# Reshaping a nanobody against an ABM domain-containing protein

The target is an ABM domain-containing protein, with this sequence: MAKTSVTYVVSFEIRPGQEARFRAALDPVLDAMRDEDSFVSSALGRDAANENRFLLHETWSDEDDVTNVQLKRPYRDAMNAALDEILARPREVTVWRPLRSDG

The starting nanobody, numbered sequentially along its chain: EVQLVESGGGLVQAGGSLRLSCAASGFTSSKYVTYWYRQAPGKEREWVAAILSNGRTYYADSVKGRFTISRDNSKNTVYLQMNSLKPEDTAVYYCNVVEFPNKSRIDNYWGQGTQVTVSS

In silico complex, binder last:
């Protein structure tokens, strides 16, 4: 099938005091993702009004690759286990078609 | 297969210092993350510190400013320098290593632990 680009917007709310652990769990995965063939970009931000909220914007050139391969990468397992302890509630994910990116 | 050996634990008076080591062998990649955890009797295992493959470090609030994590790549060894030790730091300390980017399977390894006892 033809490849379809996709952007995921992921919202995290962490328990108070957990930012260092959150970054320690997430950053290695973000680093590894950069080497994947379908990876395009990522950006992580902290909510300016709420120090315990974070947004990850990530874009991939192949949505099927994300669903069938990327989400199953073993290097995500340690992060996912840590997040079960860190998150105040399950992460929220919305799915977007990328239209324009400047940078 | 990765094997981890922690060392450097012992008995120390409050205010003292210890340096823990986590020596690793069998890595298939030079890119790995090392975490330190600790567990006191009857308590849940607590995350303490991390050093990422690019050298970036993170610390739990309870140890920030007192503990320093570092890596010697020539020896495949990660250190946890623990200064200004408190009785509350008494625990078995474990190193945990995750290899990245191992795309074929996860390698999440734990050492057997080293006891740290801080007397008042």
């Amino acid at each position: 099938m033809a490849k379809t680009s996709v952007t995921y917007v992921v919202s995290f709310e962490i328990r108070p005091g957990q930012e260092a652990r959150f970054r320690a769990a997430l950053d290695p995965v973000l680093d590894a993702m950069r080497d994947e063939d379908s990876f395009v970009s990522s950006a992580l931000g902290r909510d300016a009004a709420n120090e315990n909220r974070f947004l990850l914007h990530e874009t991939w050139s192949d949505e099927d690759d994300v669903t069938n391969v990327q989400l199953k990468r073993p290097y995500r397992d340690a992060m996912n286990a840590a997040l079960d302890e860190i998150l105040a509630r399950p992460r929220e994910v919305t799915v977007w078609r990328p239209l324009r990116s400047d940078g | 297969e990765v094997q981890l050996v922690e060392s450097g634990g012992g008995l120390v008076q409050a205010g003292g210092s210890l340096r823990l080591s986590c020596a690793a062998s069998g890595f298939t990649s030079s890119k790995y993350v090392t975490y330190w955890y600790r567990q006191a009797p009857g308590k849940e295992r607590e995350w303490v510190a991390a050093i990422l493959s690019n050298g970036r470090t993170y610390y739990a609030d309870s140890v920030k400013g007192r503990f320093t994590i570092s890596r010697d790549n020539s020896k495949n060894t990660v250190y946890l320098q623990m200064n200004s030790l408190k009785p509350e730091d008494t625990a078995v300390y474990y190193c945990n290593v995750v290899e990245f980017p191992n795309k074929s399977r996860i390698d999440n390894y734990w050492g057997q632990g080293t006891q740290v006892t801080v007397s008042s």

All structures and binding outcomes here are computed, and none has been measured.

## Design 1: Positions 102, 104 and 106

Changing the binder's asparagine 102 to leucine, serine 104 to alanine and isoleucine 106 to leucine, all in the CDR3 loop, is predicted to make it bind worse. Leu106 keeps isoleucine's contact with the target's Pro74 and adds Tyr75, while positions 102 and 104 contribute little before or after. The binder's Lys103, however, loses touch with the target's Arg73, so the loop may sit less well. The starting design remains the reference.

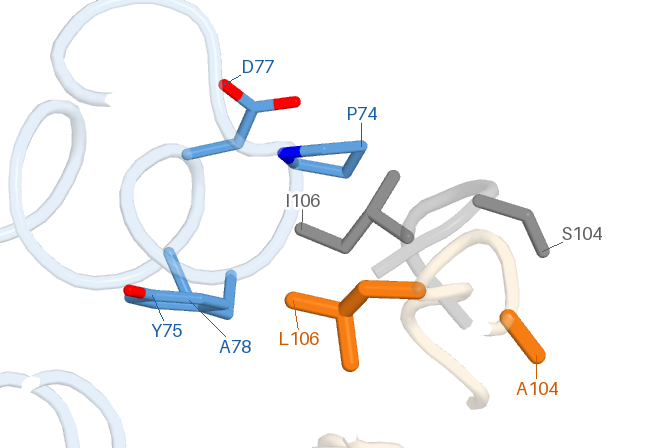
Isoleucine 106 to leucine and serine 104 to alanine near the target's Pro74 and Tyr75, with old side chains gray, new ones orange and target residues blue. Here and below, any dashes link polar atoms that lie close in one sampled model; the text counts only contacts that most of the models share.

## Design 2: Positions 54, 58 and 100

Relative to the reference, asparagine 54 to phenylalanine, tyrosine 58 to leucine and phenylalanine 100 to leucine greatly weaken the predicted association. No reliable pose emerges. Asn54 only grazes the target, but the two rings do much more. Tyr58, in CDR2, lies against Ala20, Arg23 and Ala24 on a target helix and hydrogen bonds to Asp27, while Phe100 rests on the target's Pro28 and Tyr75. Losing both broad, flat faces is a plausible cause.

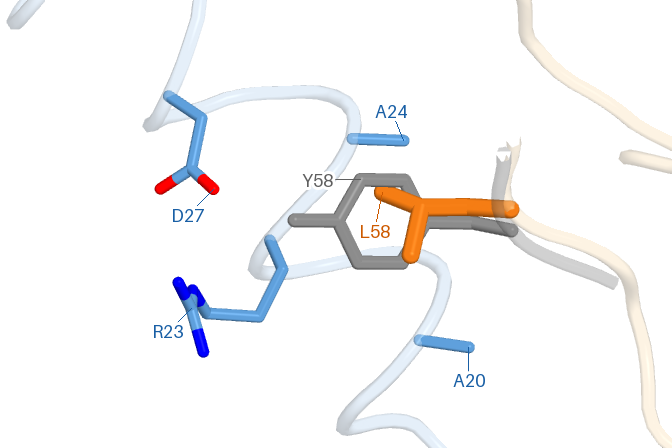
Tyrosine 58 to leucine, with the target's Ala20, Arg23, Ala24 and Asp27.

## Design 3: Positions 104, 106 and 107

Following serine 104 to alanine, isoleucine 106 to valine and aspartate 107 to glycine, the modelled complex is more stable. The smaller Val106 still meets the target's Pro74, position 104 still just brushes it, and position 107 has no lasting contact either way. The contacts don't explain the gain, though glycine might let CDR3 bend more comfortably. This becomes the reference.

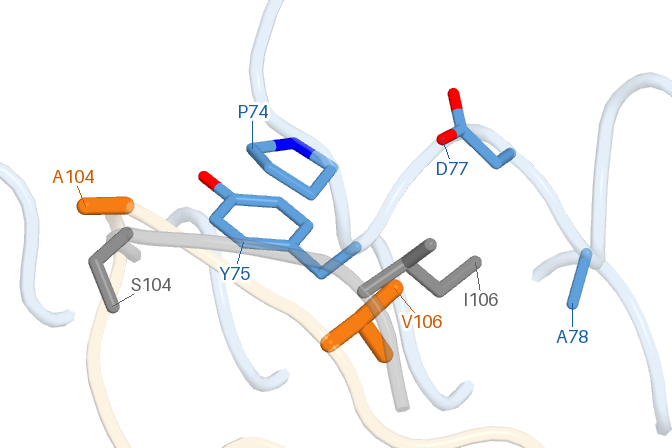
Isoleucine 106 to valine and serine 104 to alanine, near the target's Pro74 and Tyr75.

## Design 4: Positions 52, 100 and 105

Predicted affinity goes down with leucine 52 to methionine, phenylalanine 100 to serine and arginine 105 to alanine. Met52, in CDR2, keeps the target's Pro28 and trades Asp27 for Ala24, and position 105 stays peripheral. Small, polar Ser100 gives up phenylalanine's contact with the target's Tyr75, and the binder's Lys103 loses its salt bridge to Glu36. A loosened CDR3 is a likely explanation.

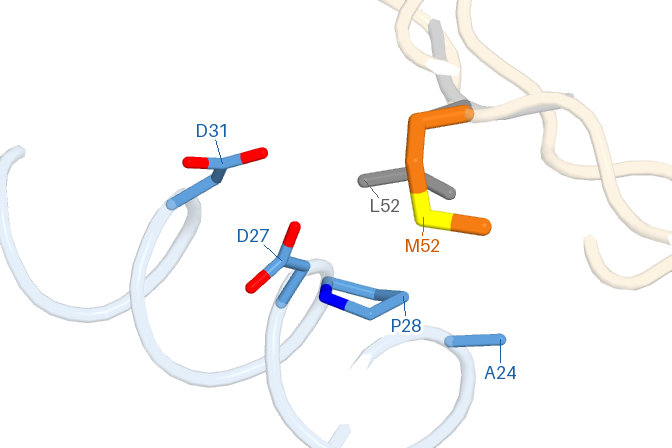
Leucine 52 to methionine, with the target's Ala24, Asp27 and Pro28.

## Design 5: Positions 58 and 100

Changing tyrosine 58 to histidine and phenylalanine 100 to leucine is expected to make the nanobody bind far worse. The complex cannot be placed with confidence. Histidine is shorter and more polar than tyrosine, so it may neither cover the target's helix nor reach Asp27. Leucine also removes the ring that meets the target's Tyr75, and either change could be responsible.

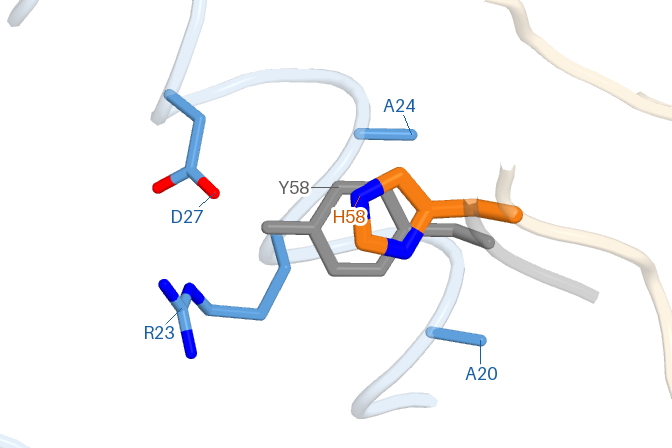
Tyrosine 58 to histidine, beside the target's Ala20, Arg23, Ala24 and Asp27.

## Design 6: Positions 53, 104 and 105

Compared with the reference, serine 53 to alanine, alanine 104 to glutamate and arginine 105 to aspartate strengthen the computed association. Position 53 stays clear of the target. Glu104 lightly touches the target's Arg73 as well as Pro74, and Asp105 skims Pro74 as arginine did. A more negative loop could suit the positive Arg73, but such faint contacts leave the cause open. All three changes carry forward.

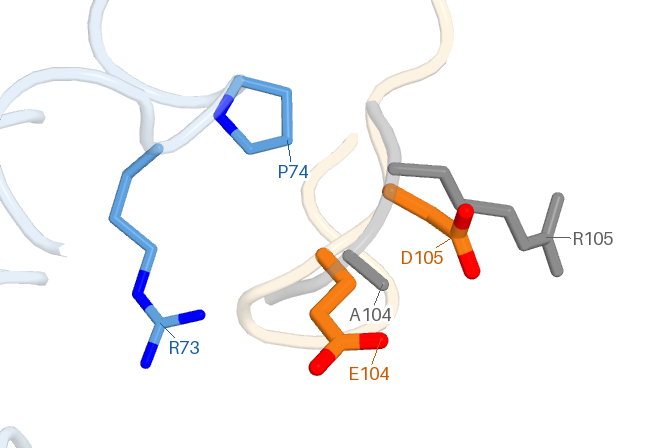
Alanine 104 to glutamate and arginine 105 to aspartate, near the target's Arg73 and Pro74.

## Design 7: Positions 98 and 101

After valine 98 to leucine and proline 101 to isoleucine, the complex is predicted to be more stable. Leu98 meets the target's Ala78 as valine did, and its extra length may fill the space beside that small residue. Position 101 makes no regular contact, but removing proline frees the backbone. Nearby, the binder's Val106 gains the target's Tyr75 while Phe100 leaves Pro28, suggesting that CDR3 resettles. This is the new reference, and in its model Glu104 forms a salt bridge with the target's Arg73.

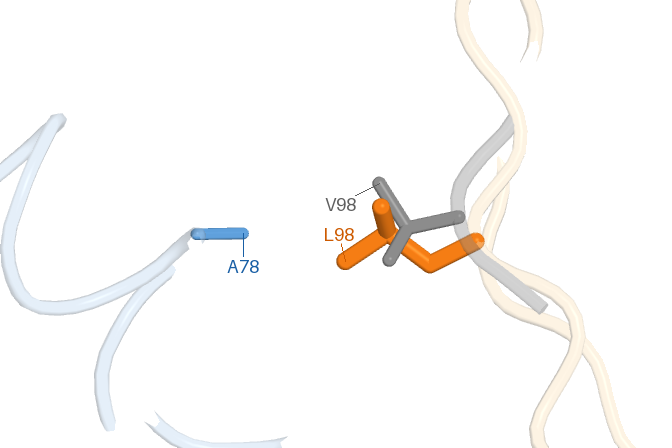
Valine 98 to leucine, next to the target's Ala78.

## Design 8: Positions 35, 56 and 58

Computed affinity drops sharply for the variant with tyrosine 35 to phenylalanine, arginine 56 to serine and tyrosine 58 to valine. It has no dependable pose. Serine removes a positive charge near the target's Arg23, which in principle should ease repulsion. But Phe35 lacks the hydroxyl that bonds to the backbone of the target's Ala24, and Val58 lacks both ring and hydroxyl. Those losses probably outweigh any relief.

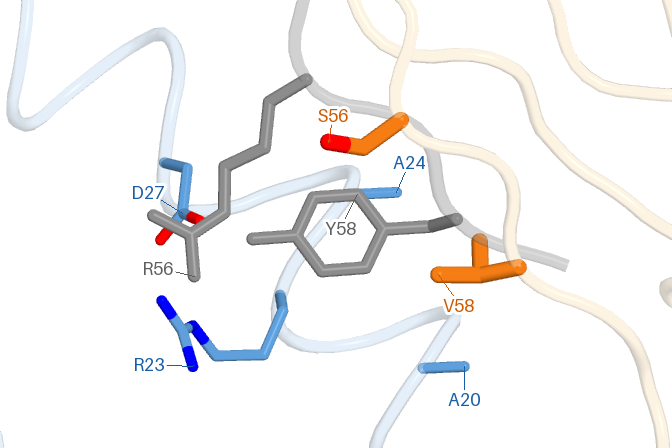
Tyrosine 58 to valine and arginine 56 to serine, with the target's Ala20, Arg23, Ala24 and Asp27.

## Design 9: Positions 35 and 59

With tyrosine 35 to histidine and tyrosine 59 to tryptophan, the nanobody is predicted to bind about the same. His35, in CDR1, stays against the target's Ala24 but drops the backbone hydrogen bond, so that bond appears dispensable here. Trp59 only grazes Ala20, as tyrosine did, and the binder's Phe100 regains the target's Pro28. The reference is unchanged.

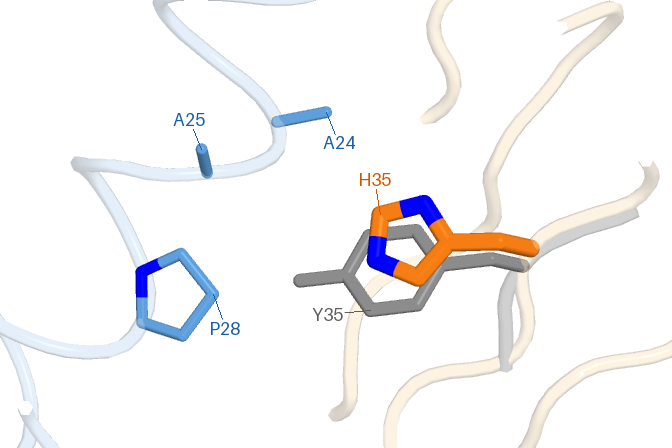
Tyrosine 35 to histidine, with the target's Ala24, Ala25 and Pro28.

## Design 10: Positions 50 and 103

Against the reference, alanine 50 to tyrosine and lysine 103 to glutamine greatly weaken the modelled association. No convincing pose remains. Ala50, in CDR2, sits just within reach of the target's Ala24, where a large ring may not fit. Lys103 lies against Glu36 and Arg73 in the target's loops, and neutral glutamine would give up any attraction to Glu36. The two effects cannot be separated.

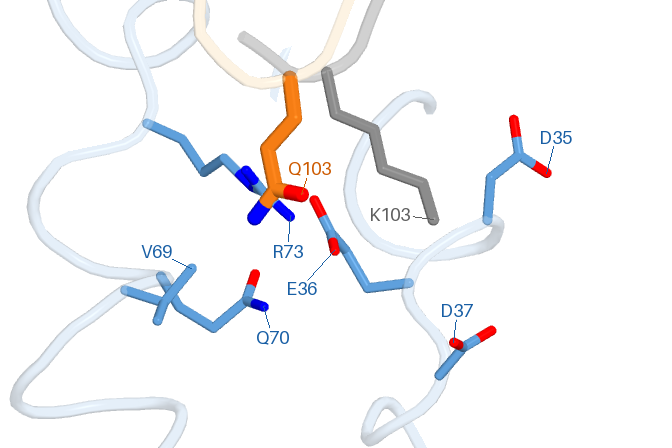
Lysine 103 to glutamine, laid onto the reference's pose near the target's Glu36 and Arg73.

## Design 11: Positions 100 and 104

Following phenylalanine 100 to valine and glutamate 104 to lysine, the computed complex is less stable. Short Val100 hardly reaches the target's Tyr75, and Lys104 replaces the salt bridge to Arg73 with a glancing contact between like charges. Both could cost something, and a new salt bridge from the binder's Arg56 to the target's Asp27 does not make up the difference.

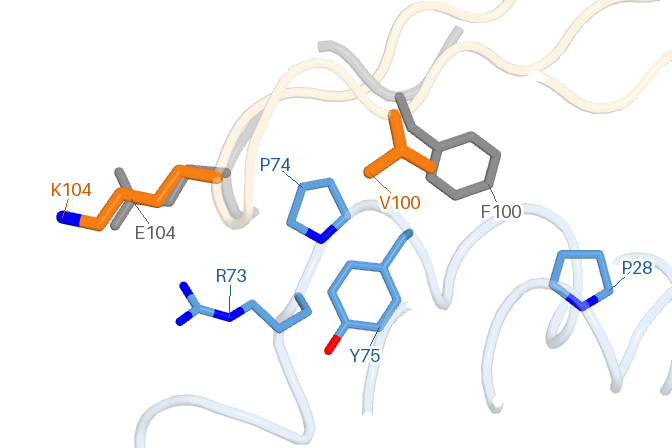
Glutamate 104 to lysine and phenylalanine 100 to valine, with the target's Pro28, Arg73, Pro74 and Tyr75.

## Design 12: Positions 35 and 103

Predicted affinity falls steeply with tyrosine 35 to isoleucine and lysine 103 to tryptophan. Ile35 loses both the hydrogen bond and the packing at the target's Ala24, where histidine kept the packing. Trp103 retains Glu36 and Arg73 and adds Asp35, but a bulky, neutral ring may be a poor partner for these charged target residues. Touching more of the target need not mean fitting it better.

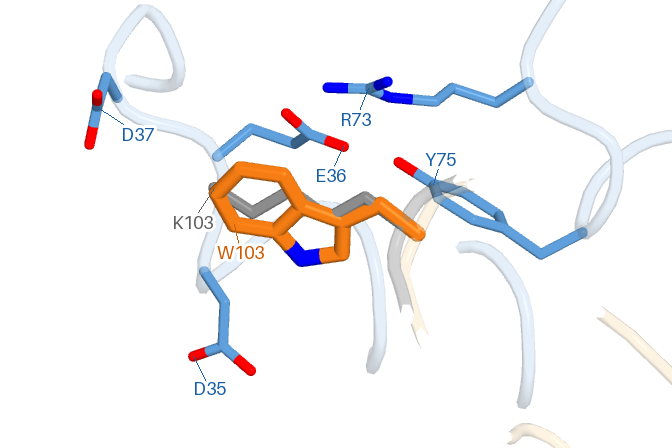
Lysine 103 to tryptophan, among the target's Asp35, Glu36 and Arg73.

## Design 13: Positions 58, 98 and 106

Changing tyrosine 58 to proline, leucine 98 to phenylalanine and valine 106 to alanine makes the nanobody a far worse binder in the prediction. Pro58 keeps the target's Ala20 and Ala24 but loses Arg23 and the hydrogen bond to Asp27. Phe98 adds the target's Tyr75 just as Ala106 lets go of it. The binder's Leu52 and Glu104 also lose their partners, Pro28 and Arg73. New polar contacts from its Arg56 and Lys103 apparently cannot offset such widespread disruption.

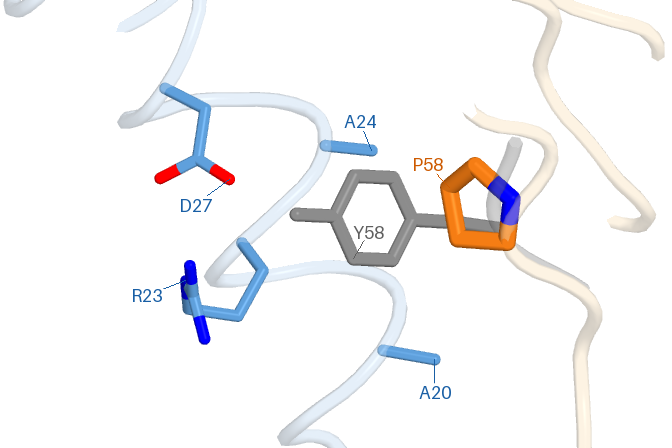
Tyrosine 58 to proline, with the target's Ala20, Arg23, Ala24 and Asp27.

## Design 14: Positions 52, 103 and 104

Relative to the reference, leucine 52 to arginine, lysine 103 to tryptophan and glutamate 104 to methionine severely weaken the expected association. The pose becomes too uncertain to read. Arginine puts a charge where leucine meets the target's nonpolar Pro28, and the other two changes strip the charges facing Glu36 and Arg73. Polarity may be mismatched at both patches.

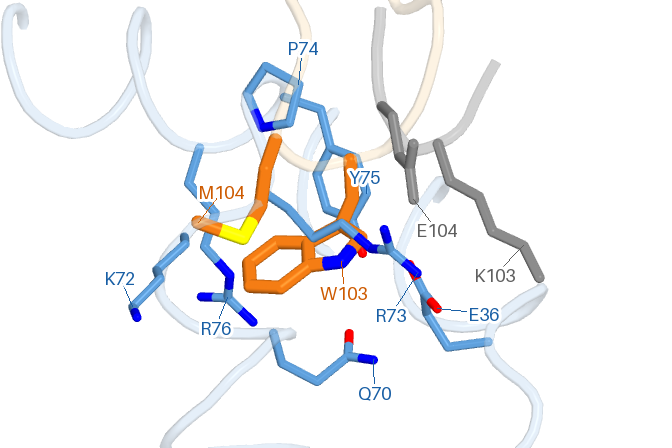
Lysine 103 to tryptophan and glutamate 104 to methionine, laid onto the reference's pose near the target's Glu36, Arg73 and Pro74.

## Design 15: Positions 104 and 105

After glutamate 104 to lysine and aspartate 105 to lysine, the modelled complex is about equally stable, and the reference stays. The salt bridge to the target's Arg73 disappears, and both lysines merely skim the surface around Pro74. This tolerance argues against charge as the main reason for the gain in design 6. It also points to the loss of Phe100 as the likelier problem in design 11.

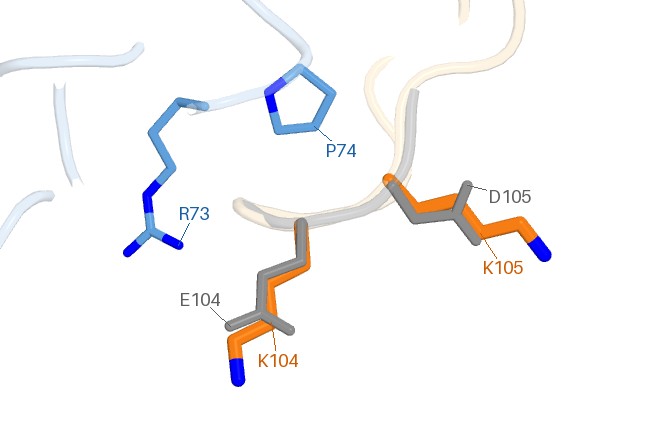
Glutamate 104 to lysine and aspartate 105 to lysine, near the target's Arg73 and Pro74.

## Design 16: Positions 52, 58 and 104

Predicted affinity goes down for the variant with leucine 52 to valine, tyrosine 58 to phenylalanine and glutamate 104 to valine. Val52 still meets the target's Pro28, Val104 cannot form the salt bridge to Arg73, and the binder's Phe100 shifts from Tyr75 to Pro28. Phe58 preserves the packing on the helix but loses the hydrogen bond to Asp27, which pairs with the binder's Arg56 instead. The decline is milder than in other designs that replace Tyr58, hinting that the six-membered ring does much of the work.

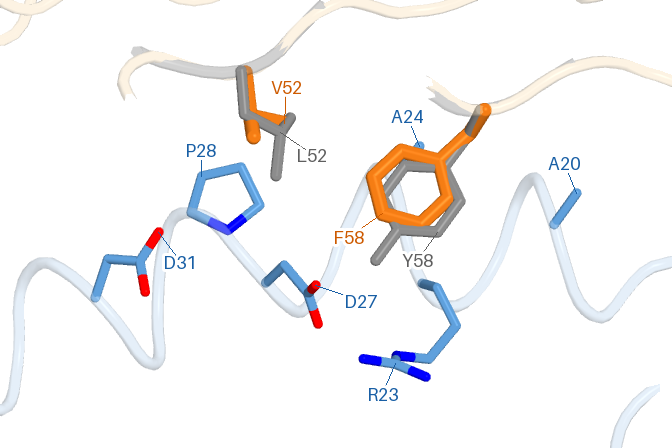
Tyrosine 58 to phenylalanine and leucine 52 to valine, with the target's Ala20, Arg23, Ala24, Asp27 and Pro28.

## What this target wants

The best overall is design 7, which carries the changes from designs 3, 6 and 7. It is predicted to bind far better than the starting nanobody, with a confidently modelled interface.

Its sequence: EVQLVESGGGLVQAGGSLRLSCAASGFTSSKYVTYWYRQAPGKEREWVAAILANGRTYYADSVKGRFTISRDNSKNTVYLQMNSLKPEDTAVYYCNVLEFINKEDVGNYWGQGTQVTVSS

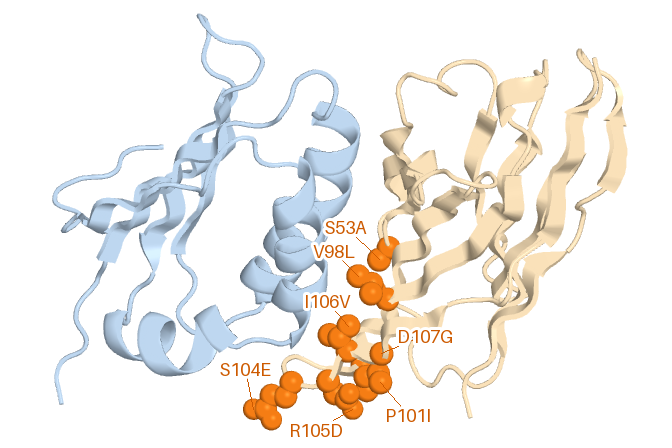
The final complex, with the target pale blue, the binder pale orange and side chains that differ from the start as orange spheres.

Along the target's helix from Ala20 to Pro28, the predictions favor broad rings and nonpolar packing. The binder's Tyr58 stands out, covering the helix and bonding to Asp27. Position 35 takes tyrosine or histidine against Ala24, and leucine fares best at 52, against Pro28. The binder's Val33 and Trp47 also rest on this helix, and its Lys31 pairs with the target's Asp35, but these three are untested.

At the target's Pro74, Tyr75 and Ala78, the predictions favor a hydrophobic CDR3 surface of Leu98, Phe100 and Val106, with Lys103 alongside facing Glu36 and Arg73. The binder's positions 104 and 105 tolerate either charge. Ala53, Ile101 and Gly107 arrive in improved designs without steady contacts of their own.

The predictions argue against replacing Tyr58, shrinking Phe100 or neutralizing Lys103, and more tentatively against bulk at 50, charge at 52 or isoleucine at 35. Every design combines changes, so these preferences are inferred from patterns across designs.